The starting design is an antibody Fv modelled against a largely helical target, an HTH psq-type domain-containing protein from Apibacter muscae.

Target: MKTTKNKRMSYSDITSETKKKVLDYYLNNSNNSIPDLEKKFNISQKLIHRIIEEGRKEKQPIKKQED

Starting design: VH: QVQLPESGPRLVKPSETLSLTCSVSGESGWRRRLVVTWIRQHPGKGLEWIGNIYYSGITNYSPSLKTRLTISIDTSKNQFYLRLNSATAADTAVYYCARGVNLGLSPRDPLVSLDVWGQGTTVTVSS VL: DIVMTQSPLSLPVTPGEPASISCRSSQSYTPNGGEIFPDWYLQKPGQSPQLLIYLDDARESGVPDRFSGSGSGTYFTLKISRVEAEDVGVYYCMQSRQAPDTFGQGTKVEIK

This is the structural model for those sequences.
């Protein structure tokens, strides 16, 4: 049995692919909350916010409603 | 680079409206997530959050000020406005505008860090 | 409203020594389950506040690595591993998870 609890995961443990999925979901789903994303991805709220902020700094594509 | 100069009258008479403008320049990209926040600091005191406004126009106001307070936006000019009606001497302070990006999902699920601050403008309310 | 309470309010320091400032929130979670992740701001004498730490423990770009944040639940700490003369000013914690956003009272750090 290997626990997948997100509280012990670090930002660097999260794959680039997973970070992209989280960011895409964040940008396209305004009806959810950060706790909902925590449940969906099994990633702590702090790390979810970190993914979002790092995506902002890297100028990740923003789908529709931009400008 | 993002800049937030504040402007407006520095001397306000009691009962008149305190009005300030914050101009945001250099911002691009995540405009839907942009939040402009107004903060004030009374002489010798700490920071007091006044309210904020999202680029969408949604506002939140400090409960102690909300009956006198209006925060608004002109998106075509990237200008943000603070109006505080019925000014009293208790409103004398340095007023800051600050920029953040909402890293939450919506204004009801916020997380906003104020990464760029204006230089502040001193407003004195006296007769 | 979420109250942020700082301690100490005044912190005289000797250059080269460590410093620690704490911030306690009046609650751990918002009604819809959001966790509190405070920011830390420094206002140097005569200047506007500047962001040092966000998301509880992330350093803003350009902030020296002698500054670190940590905490969980209701208790949060800013540490300066070796204080320098340029670190003087008033430090504020702040939460923006639930409006109205609230600052701590401030901690004045000065050279003794």
């Amino acid at each position: 049995m290997k626990t997948t609890k997100n509280k012990r995961m670090s930002y660097s443990d999260i794959t680039s692919e997973t970070k992209k999925k989280v960011l895409d979901y964040y940008l396209n789903n305004s009806n959810n909350s950060i706790p909902d994303l925590e449940k969906k991805f099994n990633i702590s709220q702090k790390l979810i916010h970190r993914i979002i902020e790092e995506g902002r700094k890297e100028k990740q594509p923003i789908k529709k409603q931009e400008d | 680079q993002v800049q937030l100069p504040e402007s407006g009258p520095r001397l306000v008479k009691p009962s008149e409206t305190l009005s300030l403008t914050c101009s945001v320049s250099g911002e691009s990209g995540w405009r839907r997530r942009l939040v402009v926040t107004w903060i004030r600091q009374h002489p010798g005191k700490g920071l007091e959050w006044i309210g904020n406004i999202y680029y969408s126009g949604i506002t939140n106001y400090s409960p102690s000020l909300k009956t006198r307070l209006t925060i608004s936006i002109d998106t075509s000019k990237n200008q943000f406005y603070l109006r505080l009606n019925s000014a009293t001497a208790a409103d004398t302070a340095v007023y800051y505008c600050a920029r953040g990006v909402n890293l939450g999902l919506s204004p009801r699920d916020p997380l906003v860090s104020l990464d760029v601050w204006g230089q502040g403008t001193t407003v004195t309310v006296s007769s | 409203d979420i109250v942020m309470t700082q301690s100490p309010l005044s912190l005289p320091v000797t250059p080269g020594e460590p410093a620690s400032i704490s911030c306690r929130s009046s609650q751990s979670y918002t009604p819809n389950g959001g966790e509190i992740f405070p920011d830390w701001y420094l206002q140097k004498p005569g200047q506007s506040p500047q962001l040092l730490i966000y998301l509880d423990d992330a350093r803003e770009s350009g902030v020296p690595d002698r500054f670190s944040g940590s905490g969980s639940g209701t208790y949060f700490t800013l540490k300066i591993s070796r204080v320098e003369a340029e670190d003087v000013g008033v430090y504020y914690c702040m939460q923006s998870r639930q409006a109205p956003d609230t600052f701590g009272q401030g901690t004045k750090v000065e050279i003794k």

The heavy chain (HC) and light chain (LC) are each numbered sequentially, not by an antibody scheme. CDR-H1 lies against target Tyr26 and Leu27, while CDR-H3 stretches from target Ile34 across His49 to Arg56. The LC loops meet target Gln45, Lys46 and His49. All structures and binding changes here come from a computational model that evaluates predicted interfaces, and none is measured.

## Candidate 1: HC W30F/LC G34L

HC Trp30 rests among target Leu23, Tyr26, Leu27, Arg56 and Ile62, while LC Gly34 only grazes target Pro35 and Gln45. With both replaced, predicted binding is stronger, and this becomes the current lead. The pose shifts: Phe30 leaves the tryptophan's site, and Leu34 packs against target Ile34 and Pro35. That new hydrophobic contact is a plausible reason, though neither replacement is tested alone.

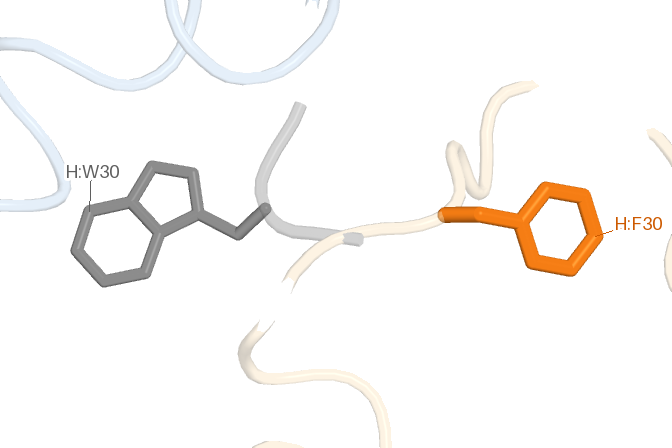
HC W30F, with no target residue near enough to draw; close-ups show old side chains in gray, new ones in orange and target residues in blue. These views use one predicted model apiece and draw its polar contacts as dashes; some don't hold up in repeat predictions, and the text doesn't count them.

## Candidate 2: HC R32P

In the current lead, HC Arg32 hydrogen-bonds through its backbone to target Glu66. Proline is predicted to be harmless but no improvement, so arginine stays. Pro32 has no lasting target contact, suggesting that the bond to the target's tail matters little.

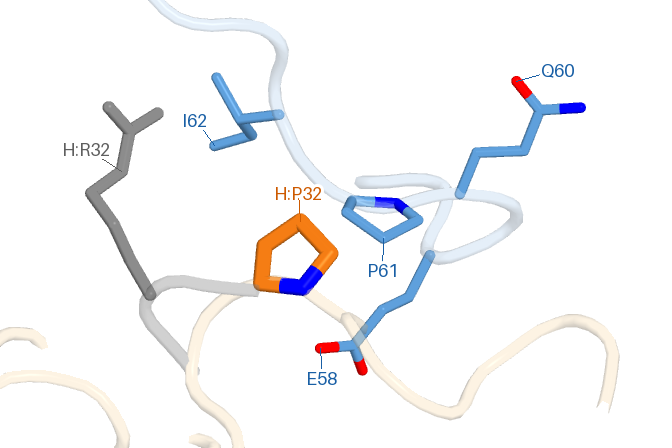
HC R32P beside target Glu58, Gln60, Pro61 and Ile62.

## Candidate 3: HC N102V/LC L34P

HC Asn102 brushes target Arg56, and LC Leu34 sits on target Ile34 and Pro35. Predicted affinity decreases sharply, and the pair is dropped. The model cannot place this Fv reliably, so there are no contacts to interpret. Branched valine or rigid proline might distort its loop.

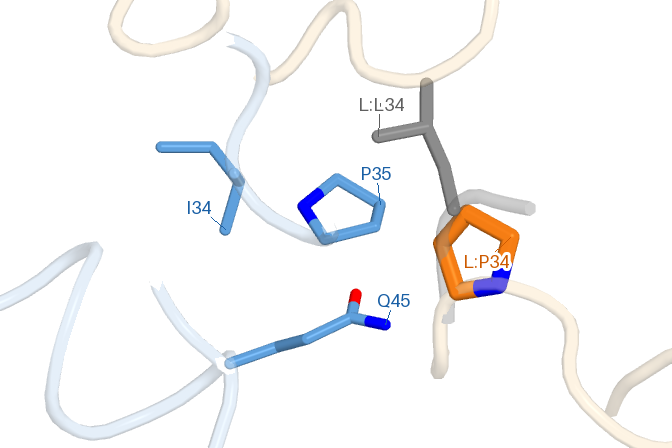
LC L34P near target Ile34, Pro35 and Gln45.

## Candidate 4: HC L103T/LC F37Y

HC Leu103 packs on target Glu53 and makes a backbone hydrogen bond to His49; LC Phe37 lies across target Gln45, Lys46 and His49. This candidate is predicted to bind more tightly and takes over as the current lead. Thr103 adds a side-chain hydrogen bond to target His49 and reaches Ile52, while Tyr37 bonds to the target Lys46 backbone. The pose shifts, settling HC Phe30 on target Tyr26, Leu27 and Arg56. Hydroxyls probably suit this polar helix face, although their separate contributions are unknown.

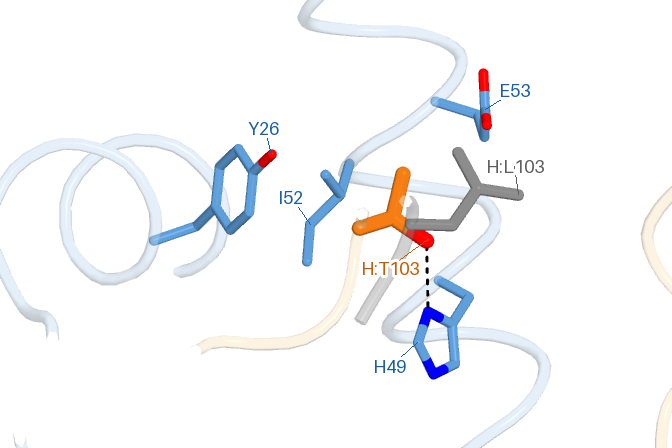
HC L103T among target Tyr26, His49, Ile52 and Glu53.

## Candidate 5: HC T103M/HC D109E

HC Thr103 hydrogen-bonds to target His49, and HC Asp109 to the target Ile34 backbone. The predicted effect is negative, so both stay. Glu109 preserves its bond, but Met103 keeps only the backbone link to His49, and a pose shift pulls HC Phe30 off target Tyr26 and Leu27. Losing the threonine hydroxyl may be part of the cost.

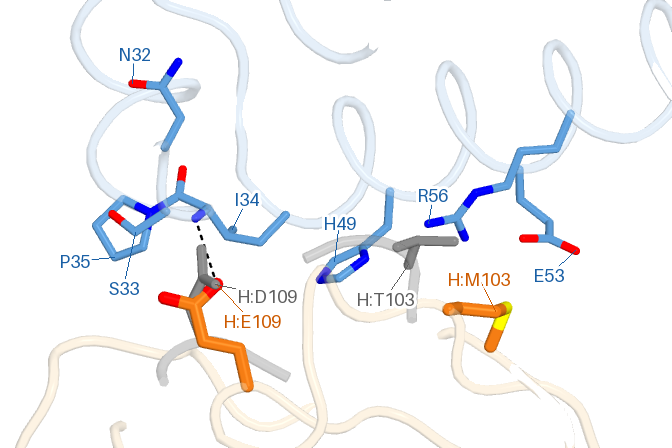
HC T103M/HC D109E with target Ser33, Ile34, His49 and Glu53.

## Candidate 6: HC D115E

HC Asp115 forms a salt bridge with target Arg56. With glutamate, predicted affinity increases, giving a new current lead. The bridge persists, despite Glu115 now lying near the similarly charged target Glu53. Elsewhere, HC Phe30 gains target Gln60 and HC Arg32 bonds to target Asn29. The extra methylene perhaps lets the bridge form while neighboring loops settle more comfortably.

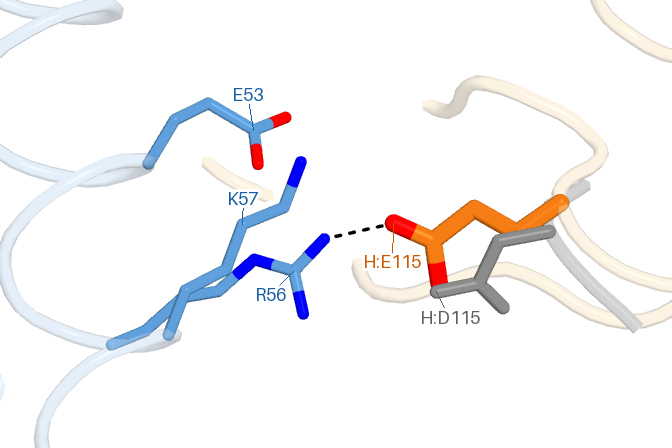
HC D115E facing target Glu53, Arg56 and Lys57.

## Candidate 7: LC E60N/LC R97N

LC Glu60 pairs with target Lys57, while LC Arg97 hydrogen-bonds to target Gln45 and His49 and packs on the histidine. Predicted binding is much weaker, and the current lead stands. Neither asparagine holds a steady target contact, probably because these short, neutral side chains lack the reach and charge of the originals.

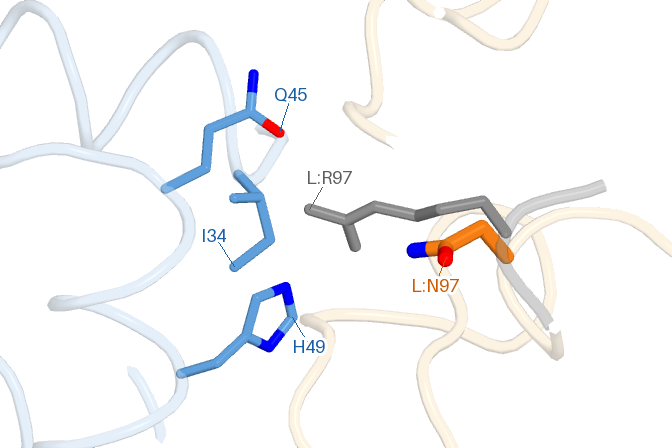
LC R97N near target Ile34, Gln45 and His49.

## Candidate 8: HC F30Y/LC Y29F

HC Phe30 contacts target Tyr26, Leu27, Arg56 and Gln60, whereas LC Tyr29 just skims target Gln45. Predicted affinity is essentially unchanged, and neither replacement is kept. Tyr30 retains those contacts except Gln60, and Phe29 remains peripheral. The hydroxyl seems unimportant at either site.

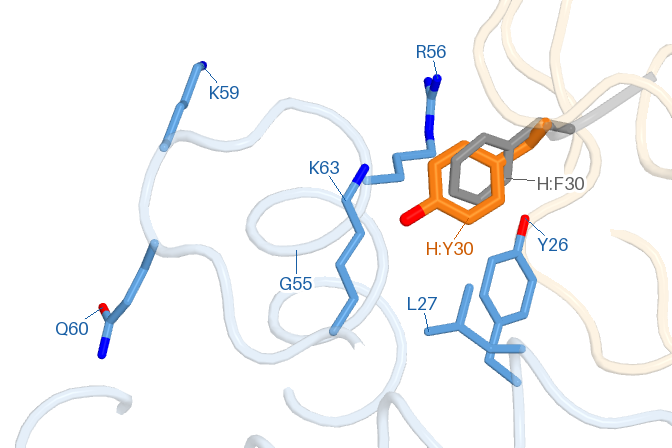
HC F30Y with target Tyr26, Leu27, Arg56 and Gln60.

## Candidate 9: HC N102K/LC G33A

Both old residues hydrogen-bond through their backbones, HC Asn102 to target Tyr26 and LC Gly33 to target Gln45. The pair is predicted to be very harmful and is set aside. Ala33 keeps its bond and touches target Pro35, but Lys102 trades Tyr26 for target Glu53. The pose moves and HC Phe30 loses its main packing, a likely cost that cannot be assigned to either replacement.

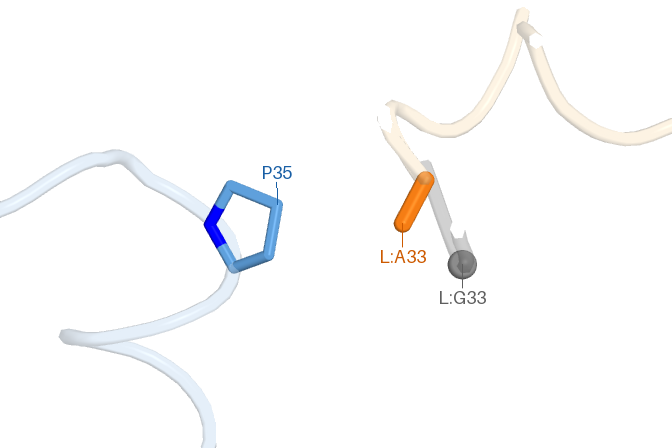
LC G33A next to target Pro35.

## Candidate 10: HC N102L

Here HC Asn102, with its backbone bond to target Tyr26, is replaced alone. The candidate is predicted to bind more weakly, so asparagine remains. Leu102 keeps that bond, yet neighboring Thr103 loses its side-chain bond to target His49. Asparagine may help shape CDR-H3, which would also fit the valine and lysine candidates.

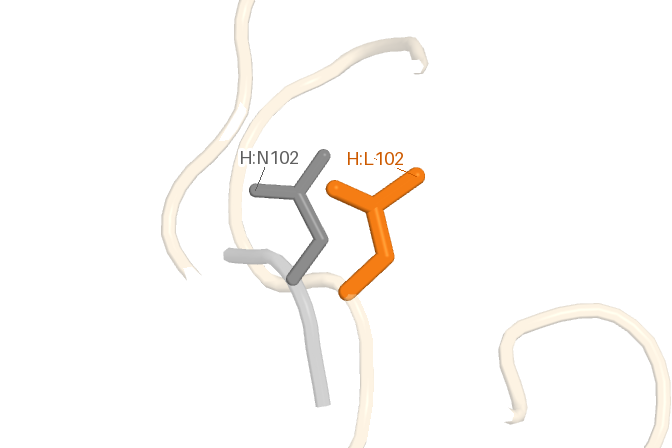
HC N102L, with no target residue near enough to draw.

## Candidate 11: LC R97K

LC Arg97 links target Gln45 and His49. Although lysine conserves the charge, predicted affinity decreases and the replacement is discarded. Lys97 holds His49 but lets go of Gln45, and HC Thr103 loses its side-chain bond to His49. Arginine's broad guanidinium group seems better able to serve both partners than a single amine.

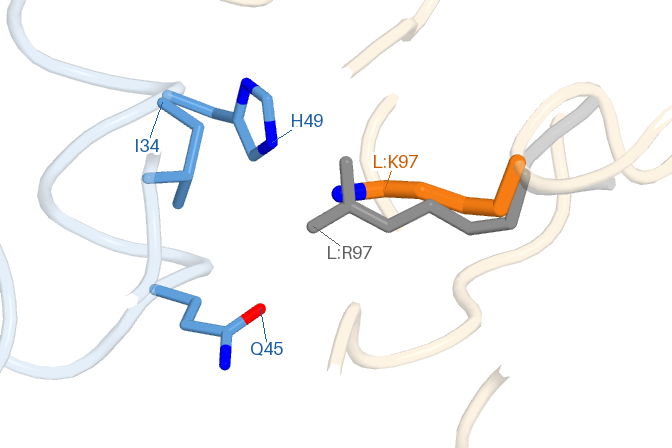
LC R97K beside target Ile34, Gln45 and His49.

## Candidate 12: LC E60D

LC Glu60 makes a salt bridge to target Lys57. The predicted effect of shortening it is neutral, and glutamate is retained. Asp60 loses the bridge, which therefore appears dispensable. This points to Arg97 as the likelier source of the loss in candidate 7.

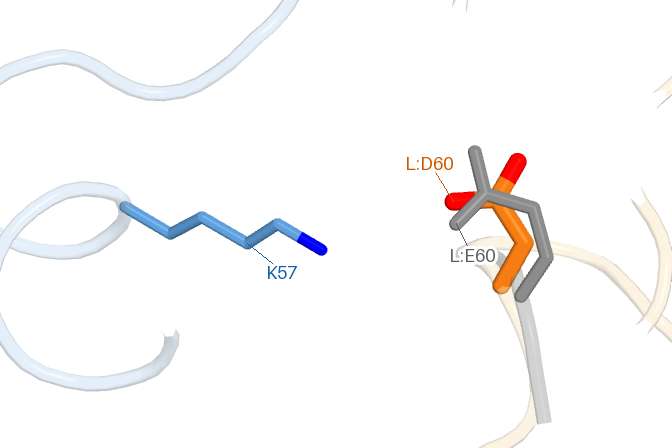
LC E60D and target Lys57.

## Candidate 13: HC G104M/LC R97W

HC Gly104 lightly touches target Tyr26, Ile34 and His49, and LC Arg97 bonds to target Gln45 and His49. This Fv is predicted to bind far more weakly and is not pursued. Met104 packs on target Tyr26 and Ile34, but the pose shifts and HC Phe30 leaves Tyr26 and Leu27. Trp97 lies on His49 without arginine's hydrogen bonds. Crowding at 104, the lost bonds, or both could be responsible.

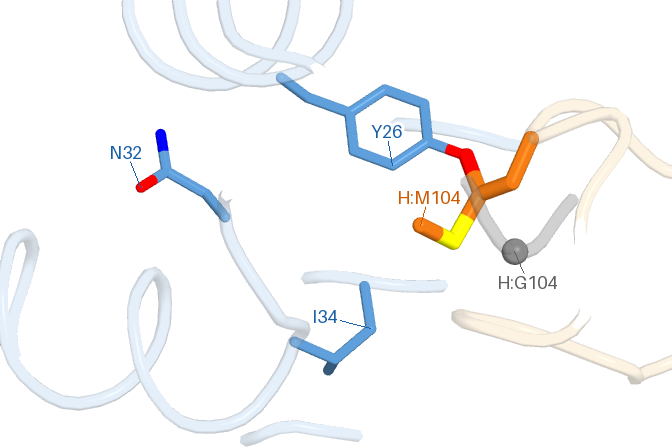
HC G104M among target Tyr26, Asn32 and Ile34.

## Candidate 14: HC F30W/LC L55G

HC Phe30 occupies the patch around target Tyr26 and Leu27, and LC Leu55 covers target Lys46, His49 and Arg50. The predicted effect is strongly negative, leaving the current lead in place. Trp30 keeps most of the phenylalanine's contacts, but Gly55 hardly reaches the helix, and the pose shifts. Removing leucine's packing is the more obvious suspect, though it is not isolated.

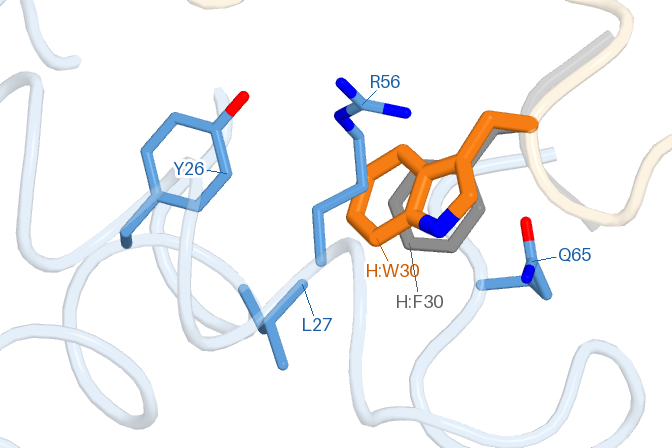
HC F30W with target Tyr26, Leu27, Arg56 and Gln65.

## Candidate 15: HC F30W/LC Y37F

HC Phe30 reaches from target Tyr26 to Gln60, and LC Tyr37 bonds to the target Lys46 backbone. When both revert to their starting residues, predicted binding is weaker, so neither reversion is kept. Trp30 misses Gln60, and Phe37 still packs on target Gln45 and Lys46 but cannot make the hydrogen bond. That fits a useful role for the hydroxyl, although tryptophan may share the cost.

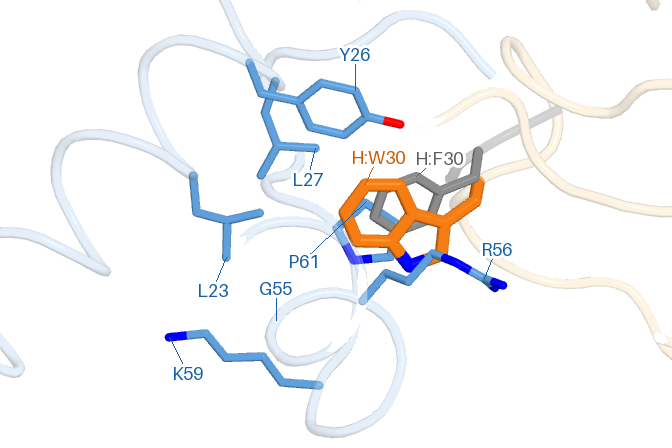
HC F30W among target Leu23, Tyr26, Leu27 and Arg56.

## What the target wants

The best design is candidate 6, carrying HC W30F/L103T/D115E and LC G34L/F37Y. Its interface is modelled with confidence, and its predicted binding is much stronger than at the start.

Final design: VH: QVQLPESGPRLVKPSETLSLTCSVSGESGFRRRLVVTWIRQHPGKGLEWIGNIYYSGITNYSPSLKTRLTISIDTSKNQFYLRLNSATAADTAVYYCARGVNTGLSPRDPLVSLEVWGQGTTVTVSS VL: DIVMTQSPLSLPVTPGEPASISCRSSQSYTPNGLEIYPDWYLQKPGQSPQLLIYLDDARESGVPDRFSGSGSGTYFTLKISRVEAEDVGVYYCMQSRQAPDTFGQGTKVEIK

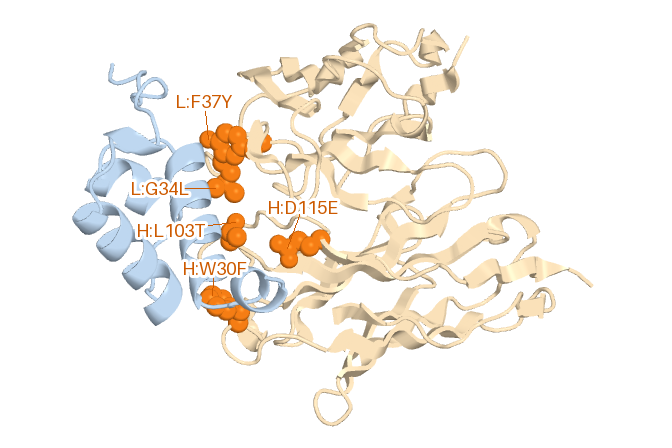
The final complex, with the target in pale blue, the binder in pale orange and side chains that differ from the start as orange spheres.

Along the target helix from Gln45 to Arg56, the predictions favor well-placed polar groups. LC Arg97 links Gln45 and His49, HC Thr103 bonds to His49, LC Tyr37 bonds to the Lys46 backbone, and HC Glu115 pairs with Arg56 more favorably than aspartate. LC Asp56 and Asp57 also pair with target Lys46, but are untested.

Around these, the predictions favor hydrophobic packing: phenylalanine or tyrosine at HC 30 on target Tyr26 and Leu27, leucine at LC 34 on Pro35, and leucine at LC 55 over His49 and Arg50. That evidence comes from paired replacements, as does the support for Thr103 and Tyr37.

The clearest things to avoid are replacing LC Arg97, even with lysine, and replacing HC Asn102, which seems to support its loop. Bulk at HC 104 is also suspect, while the salt bridge to target Lys57 appears optional.